The starting design was a 64-residue minibinder against a YdhG-like domain-containing protein from Hydrogenoanaerobacterium saccharovorans.

Target sequence: MITNPKEELRAYSEIDGEKGESMANNKLVDEYINSKESPQRDWLLLFIDYMRTNYPQIEETISYQMPTYILEKGKNRNYIAFGTPNTHFTLHTMDFDYIQKFHEQYPSSGKGKGCVNVDYSDGDMHKELLHSIDEIIKRHFNRQ

Starting binder: QPDYDIFEEDKYYKWFDKVDEAFEGLVKKYGDDPGISDEEFDKIFERIVEELMEKYKKEKAAQQ

Predicted complex (target, then binder):
């Protein structure tokens, strides 16, 4: 079960203080996951469960027609989004400097300015993408 | 099921490059402008992303 019945319920009645404890799971993200089969679904479950467990304070939504985790809105917009095209998993972010370094280290991952692309057969890259999530989030919030 | 996966082709990163270019352009134009709120900035960006998505869908349909 990945849907909290209280999520999204009462945006008009809720105040920022309630959001400060934990963001509710997004039903549309659950629907996106459920629309997929192996291997796409397996990859989505891994990364979305990671976000929900380790970063429950980060807003989960659908943007770009894919699951997206909003780090900041507005002029300093940043996010992490997960896409599942037919042959590869993708992680998208606005941290272009991080992505460039990732492409240099893993050249097969590299097309697109803000995308990391990993063939679904390359399960060894799960750990590298999880590390990237942690680094992108750390880099964003330490940019004071 | 809604049509979420128009990006099933391996080349959809090119669409994201256009989105990223549009965002950078907005930051250059409005990033230091105190008269533009984050909400207004987001609305402008979201409209551009929607337009880019519709263009992509139209181009993809024409290829079929």

The binder's N-terminal loop ran past target Y32, K36 and N86. Its first helix lay across target Y64, M66, H92 and F96, while the connecting loop and second helix met the target's K73–R77 stretch.

Nothing was measured: all structures and effects on binding were predicted by a model. Each step edited the reference, the best design so far, and its edits were dropped unless noted. Residues belong to the binder unless assigned to the target.

## Step 1

E8Q, E24Q and D38L replaced acids that touched target N86, F96/K113 and G74/K75, respectively. Predicted binding worsened. The variant could not be placed reliably; losing the E24 salt bridge to target K113 may have contributed.

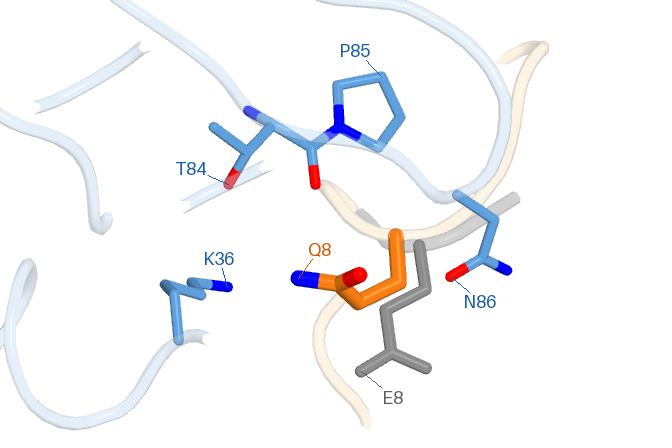
E8Q, with the old side chain gray, the new one orange, and target K36, P85 and N86 blue. These views use one predicted model apiece and draw its polar contacts as dashes; the discussion ignores those that don't recur across predictions.

## Step 2

E8D, Y13K and D17Q altered residues that met target N86, K111/G112 and the K113 backbone, respectively. Following these edits, the binder was expected to bind more weakly. Its position was uncertain, though lysine beside target K111 could have been repelled.

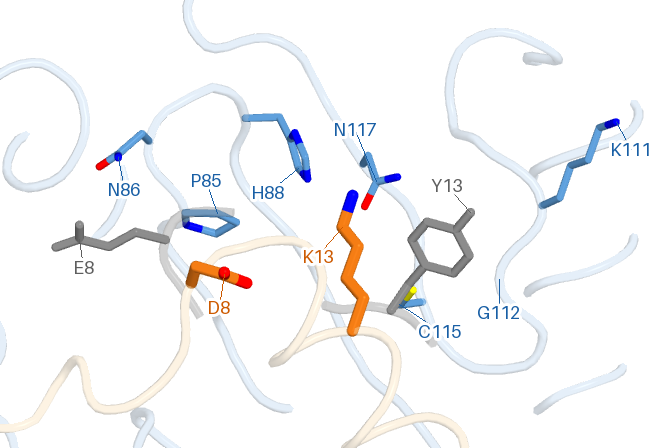
Y13K and E8D near target N86, K111 and G112.

## Step 3

Y12V, D17H and E24G removed a ring lying against target M66, P85 and T90, along with acids bonded to target K113. Modelling suggested far poorer binding. No dependable arrangement emerged, perhaps because packing and polar bonds were disturbed together.

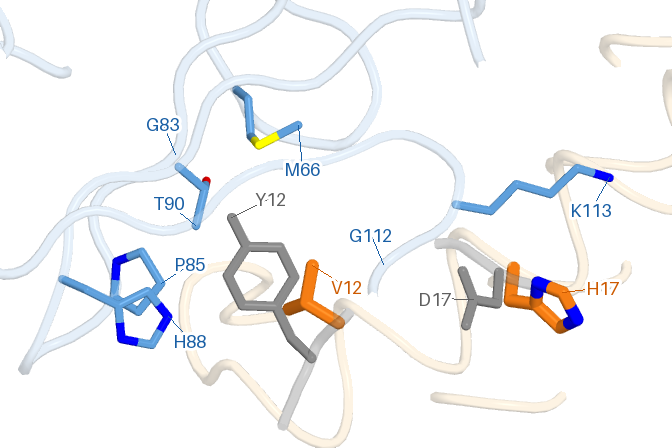
Y12V and D17H near target M66, T90 and K113.

## Step 4

Y30L and F41K replaced a tyrosine grazing target K75 and a phenylalanine resting on target G74 and K75. Computed binding deteriorated sharply. The pose was unresolved, but lysine plausibly suited this positively charged target loop poorly.

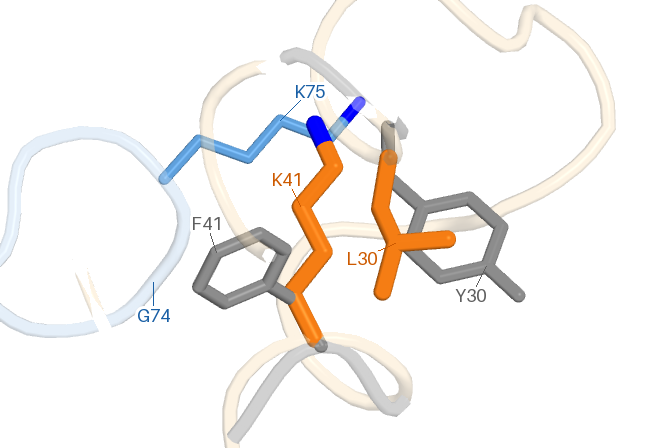
F41K and Y30L overlaid on the earlier pose, beside target G74 and K75.

## Step 5

Y4P removed a ring from target Y32, and E9Y replaced an acid that only brushed target P85. Predicted binding improved, and both edits entered the reference. P4 had no lasting contact, whereas Y9 lay against target H88 and N117 and hydrogen-bonded through its backbone to target N86. D20 and E24 also gained packing against target K113. Better seating of the loop may explain the gain, though neither edit was tested alone.

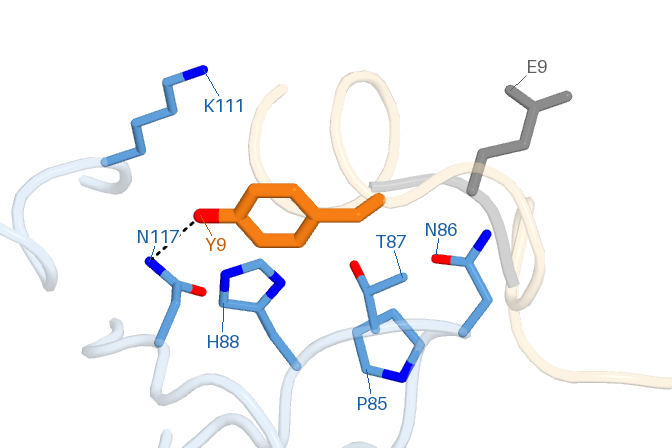
E9Y near target N86, H88 and N117.

## Step 6

Y9W changed the new tyrosine at target N86, H88 and N117, while D17E lengthened the acid bonded to the target K113 backbone. The binder was then predicted to bind much more weakly. W9 moved to target M66, T84 and P85, E17 merely grazed target G112, and Y12 lost packing against target P85 and T90. The larger residues probably disturbed the fit.

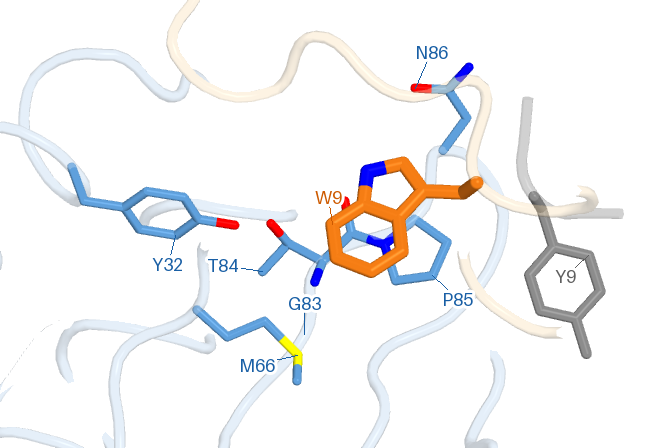
Y9W near target M66, T84 and P85, with the old binder overlaid on the new pose.

## Step 7

D17T replaced the same partner of target K113, and E39N changed a residue without stable contacts. The calculation suggested far poorer binding. Neither new residue engaged the target, and Y12 lost packing against target T90. Threonine may have been unable to reproduce aspartate's hydrogen bond.

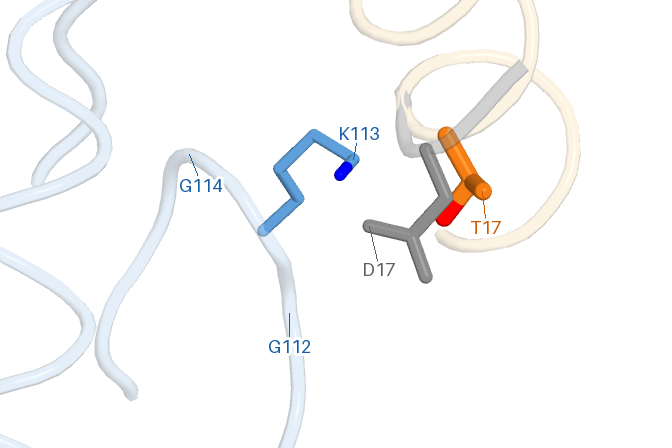
D17T near target G112, K113 and G114.

## Step 8

Y9Q, E21W and D38Y changed the ring at target H88/N117, an unengaged acid, and an acid at target G74/K75. Modelled binding deteriorated greatly. Without a trustworthy pose, contacts could not explain why.

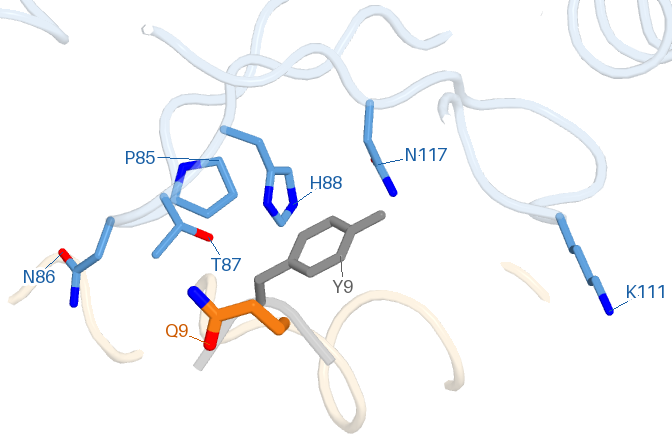
Y9Q near target N86, H88 and N117.

## Step 9

D3E, E24R and F41L altered a faint contact with target Y32/Q65, the salt bridge to target K113, and packing against target G74/K75. Predicted binding worsened. In a shifted pose, E3 skimmed target Q65, R24 kept only target F96, and L41 only target K75. Charge reversal and the smaller side chain were both plausible causes.

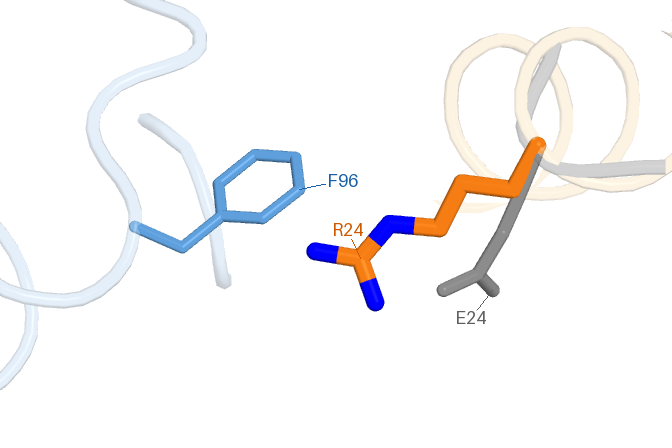
E24R near target F96, with the old binder overlaid on the new pose.

## Step 10

D10Y changed a residue with no stable contact in this reference, and F41Y added a hydroxyl to the ring against target G74 and K75. Afterwards, the binder was expected to bind far more weakly. Its placement was uncertain, leaving the cause unresolved.

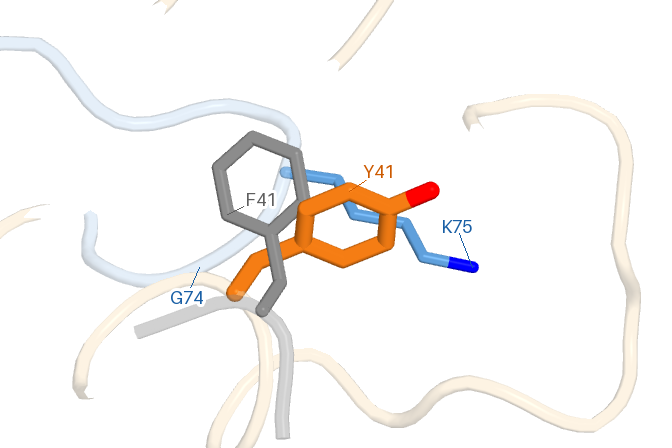
F41Y overlaid on the earlier pose, beside target G74 and K75.

## Step 11

Q1N, P2L and I6L changed loop residues that made no persistent contact. Modelling suggested better binding, and all three were carried forward. L2 settled against target Y64 and Q65, bonding to the latter through its backbone; N1 brushed target Q65 and L6 stayed free. F7 gained a backbone bond to target N86. Replacing proline, which lacks a backbone NH, may have helped the terminus engage.

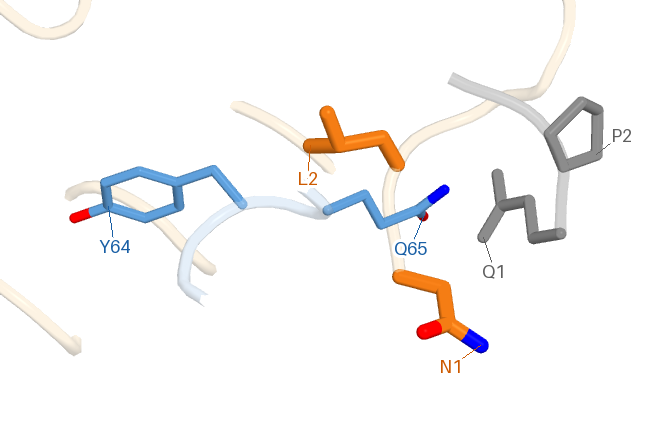
P2L and Q1N near target Y64 and Q65, with the old binder overlaid on the new pose.

## Step 12

D20V removed an acid touching target F96, K113 and G114, while D42Q neutralized one bonded to target G74 and R77. Computed binding deteriorated severely. No reliable complex emerged, possibly because both acids had complemented basic patches on the target.

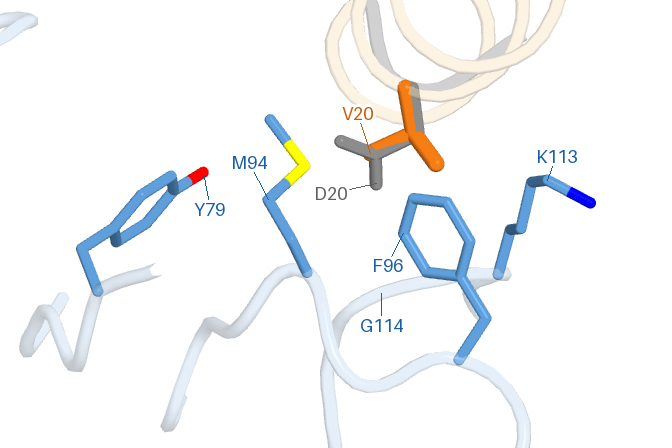
D20V overlaid on the earlier pose, near target F96, K113 and G114.

## Step 13

Y9Q and F23V removed rings lying against target P85/H88/N117 and R77/M94/F96, respectively. Predicted binding became much worse. The binder shifted, Q9 disengaged, and V23 reached only target M94. Reduced packing and lost backbone bonds to target N86 probably contributed.

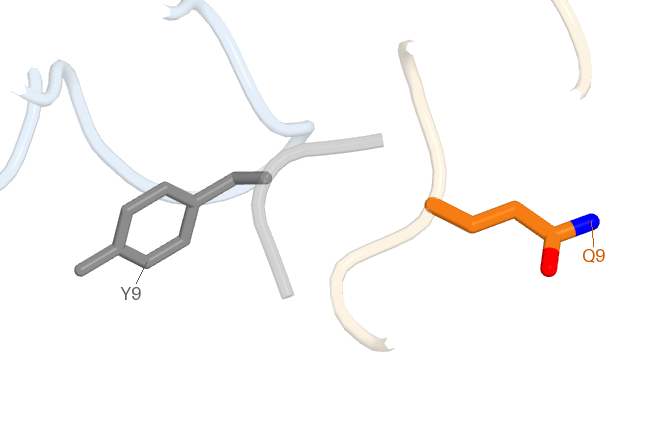
Y9Q, with the old binder overlaid on the new pose and no target residue close enough to draw.

## Step 14

D20W and E24I replaced acids beside target F96 and K113, and F41V shrank the side chain against target G74 and K75. This binder was predicted to bind far more weakly. It found no convincing position, and the loss of negative charge near target K113 was one possible reason.

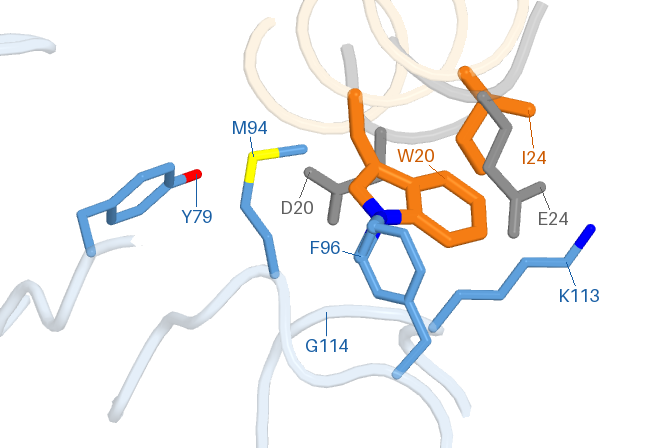
D20W and E24I near target M94, F96 and K113.

## Step 15

L2R and F41V replaced hydrophobic residues at target Y64/Q65 and G74/K75. The calculation suggested much poorer binding. The pose moved, R2 made no lasting contact, V41 retained only target K75, and the F7 and Y9 bonds to target N86 disappeared. Weaker packing at either edited site could have unseated the binder.

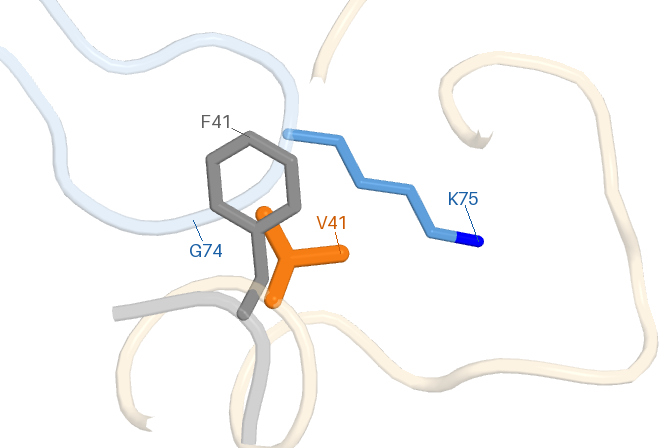
F41V beside target G74 and K75.

## Step 16

Y12S removed the ring among target G83, P85, T90 and H92, while Y13W enlarged the one against target K111 and G112. Modelled binding deteriorated. W13 kept those partners, but S12 disengaged and the F7 and Y9 bonds to target N86 were lost. That made Y12S the likelier cause, though it was not isolated.

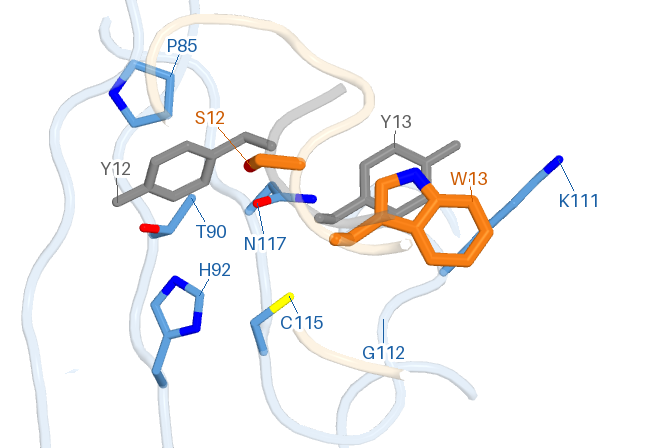
Y13W and Y12S near target T90, H92, K111 and G112.

## Step 17

E8Q neutralized an acid grazing target P85 and N86, and Y9G removed the ring against target P85, H88 and N117. Predicted binding improved, and this variant became the reference. Q8 rested on target P85 and bonded to the target N86 backbone, while G9 preserved its own backbone bond to that residue. L2 moved to target E31, Y32 and I62. The ring was thus dispensable here, perhaps because glycine let the loop settle differently.

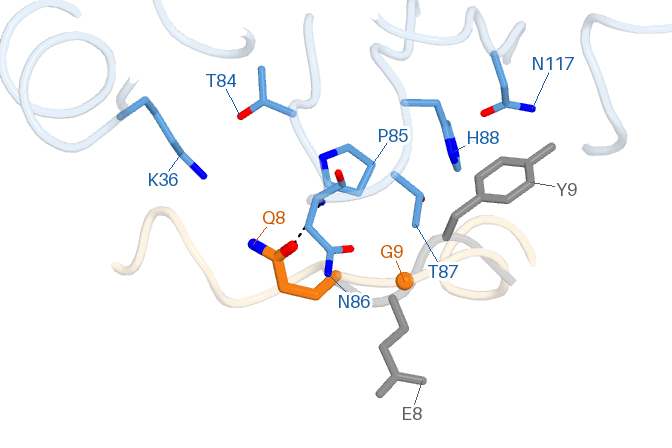
Y9G and E8Q near target P85, N86 and H88.

## Step 18

G9Y restored tyrosine at the position bonded to target N86, while G31D and S37D changed residues skimming target K75. Following these edits, binding was expected to be far weaker. In a shifted pose, Y9 regained target H88 and N117 but lost the bond to target N86. Neither aspartate engaged, and L2 left its new site. The backbone fit may have mattered more than the ring, although the aspartates could also have been responsible.

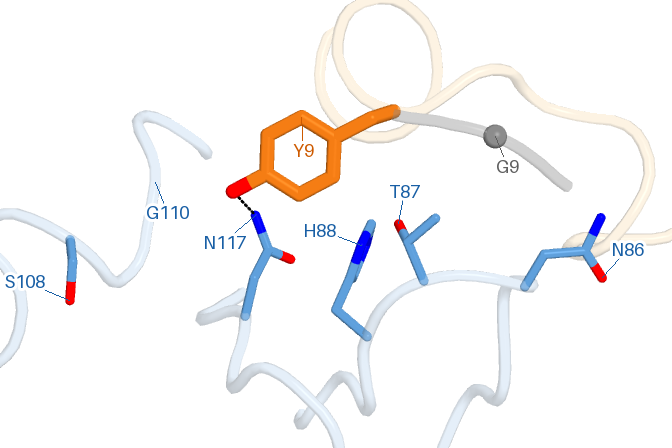
G9Y near target N86, H88 and N117.

## Step 19

N1L changed a residue whose backbone bonded to target Q65, and E21Y one that brushed target K113. Modelling suggested essentially unchanged binding, so the reference stayed. L1 kept the backbone bond, and Y21 leaned on target K113, a gain possibly offset by Q8 losing its packing against target P85.

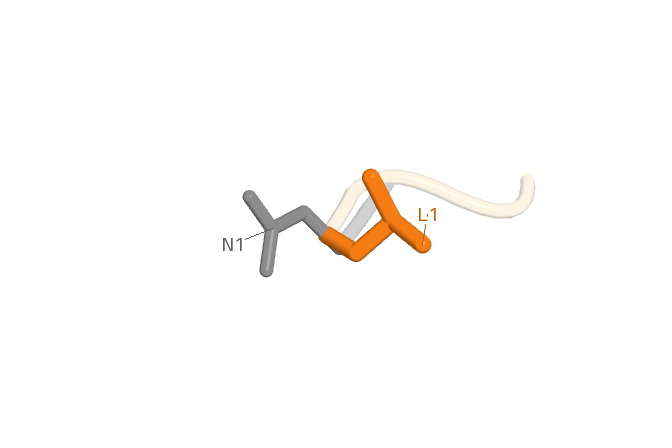
N1L, with no target residue close enough to draw.

## The final design and what the target favored

The best design came from step 17 and was predicted to bind far better than the start, with a confidently modelled interface. It carried Q1N, P2L, Y4P, I6L, E8Q and E9G.

Final binder: NLDPDLFQGDKYYKWFDKVDEAFEGLVKKYGDDPGISDEEFDKIFERIVEELMEKYKKEKAAQQ

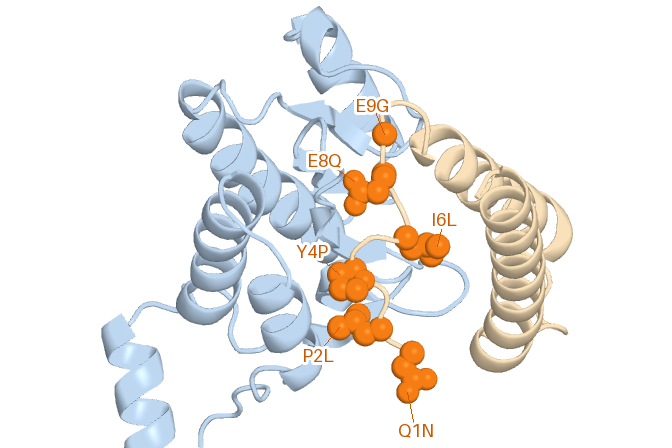
The final complex, with the target pale blue, the binder pale orange and side chains differing from the start as orange spheres.

The predictions favored aromatic packing flanked by acids. Y12 fitted target P85, T90 and H92; Y13 met target K111 and G112; F23 met target R77 and M94; and F41 covered target G74 and K75. W15, F16 and F45 also contributed contacts but were never varied. D17, D20 and E24 gathered around target K113, while D38, D42 and E46 engaged the target's G74–R77 loop.

Every predicted gain came from the N-terminal loop. There the models favored leucine at position 2, glutamine at 8, and a position 9 backbone able to bond to target N86, with glycine in the best design. They disfavored variants that shrank Y12 or F23, substituted F41, or replaced the acids at 17, 20, 24, 38 or 42, even with glutamate at 17. Because edits always came in groups, these preferences for individual positions remained inferences.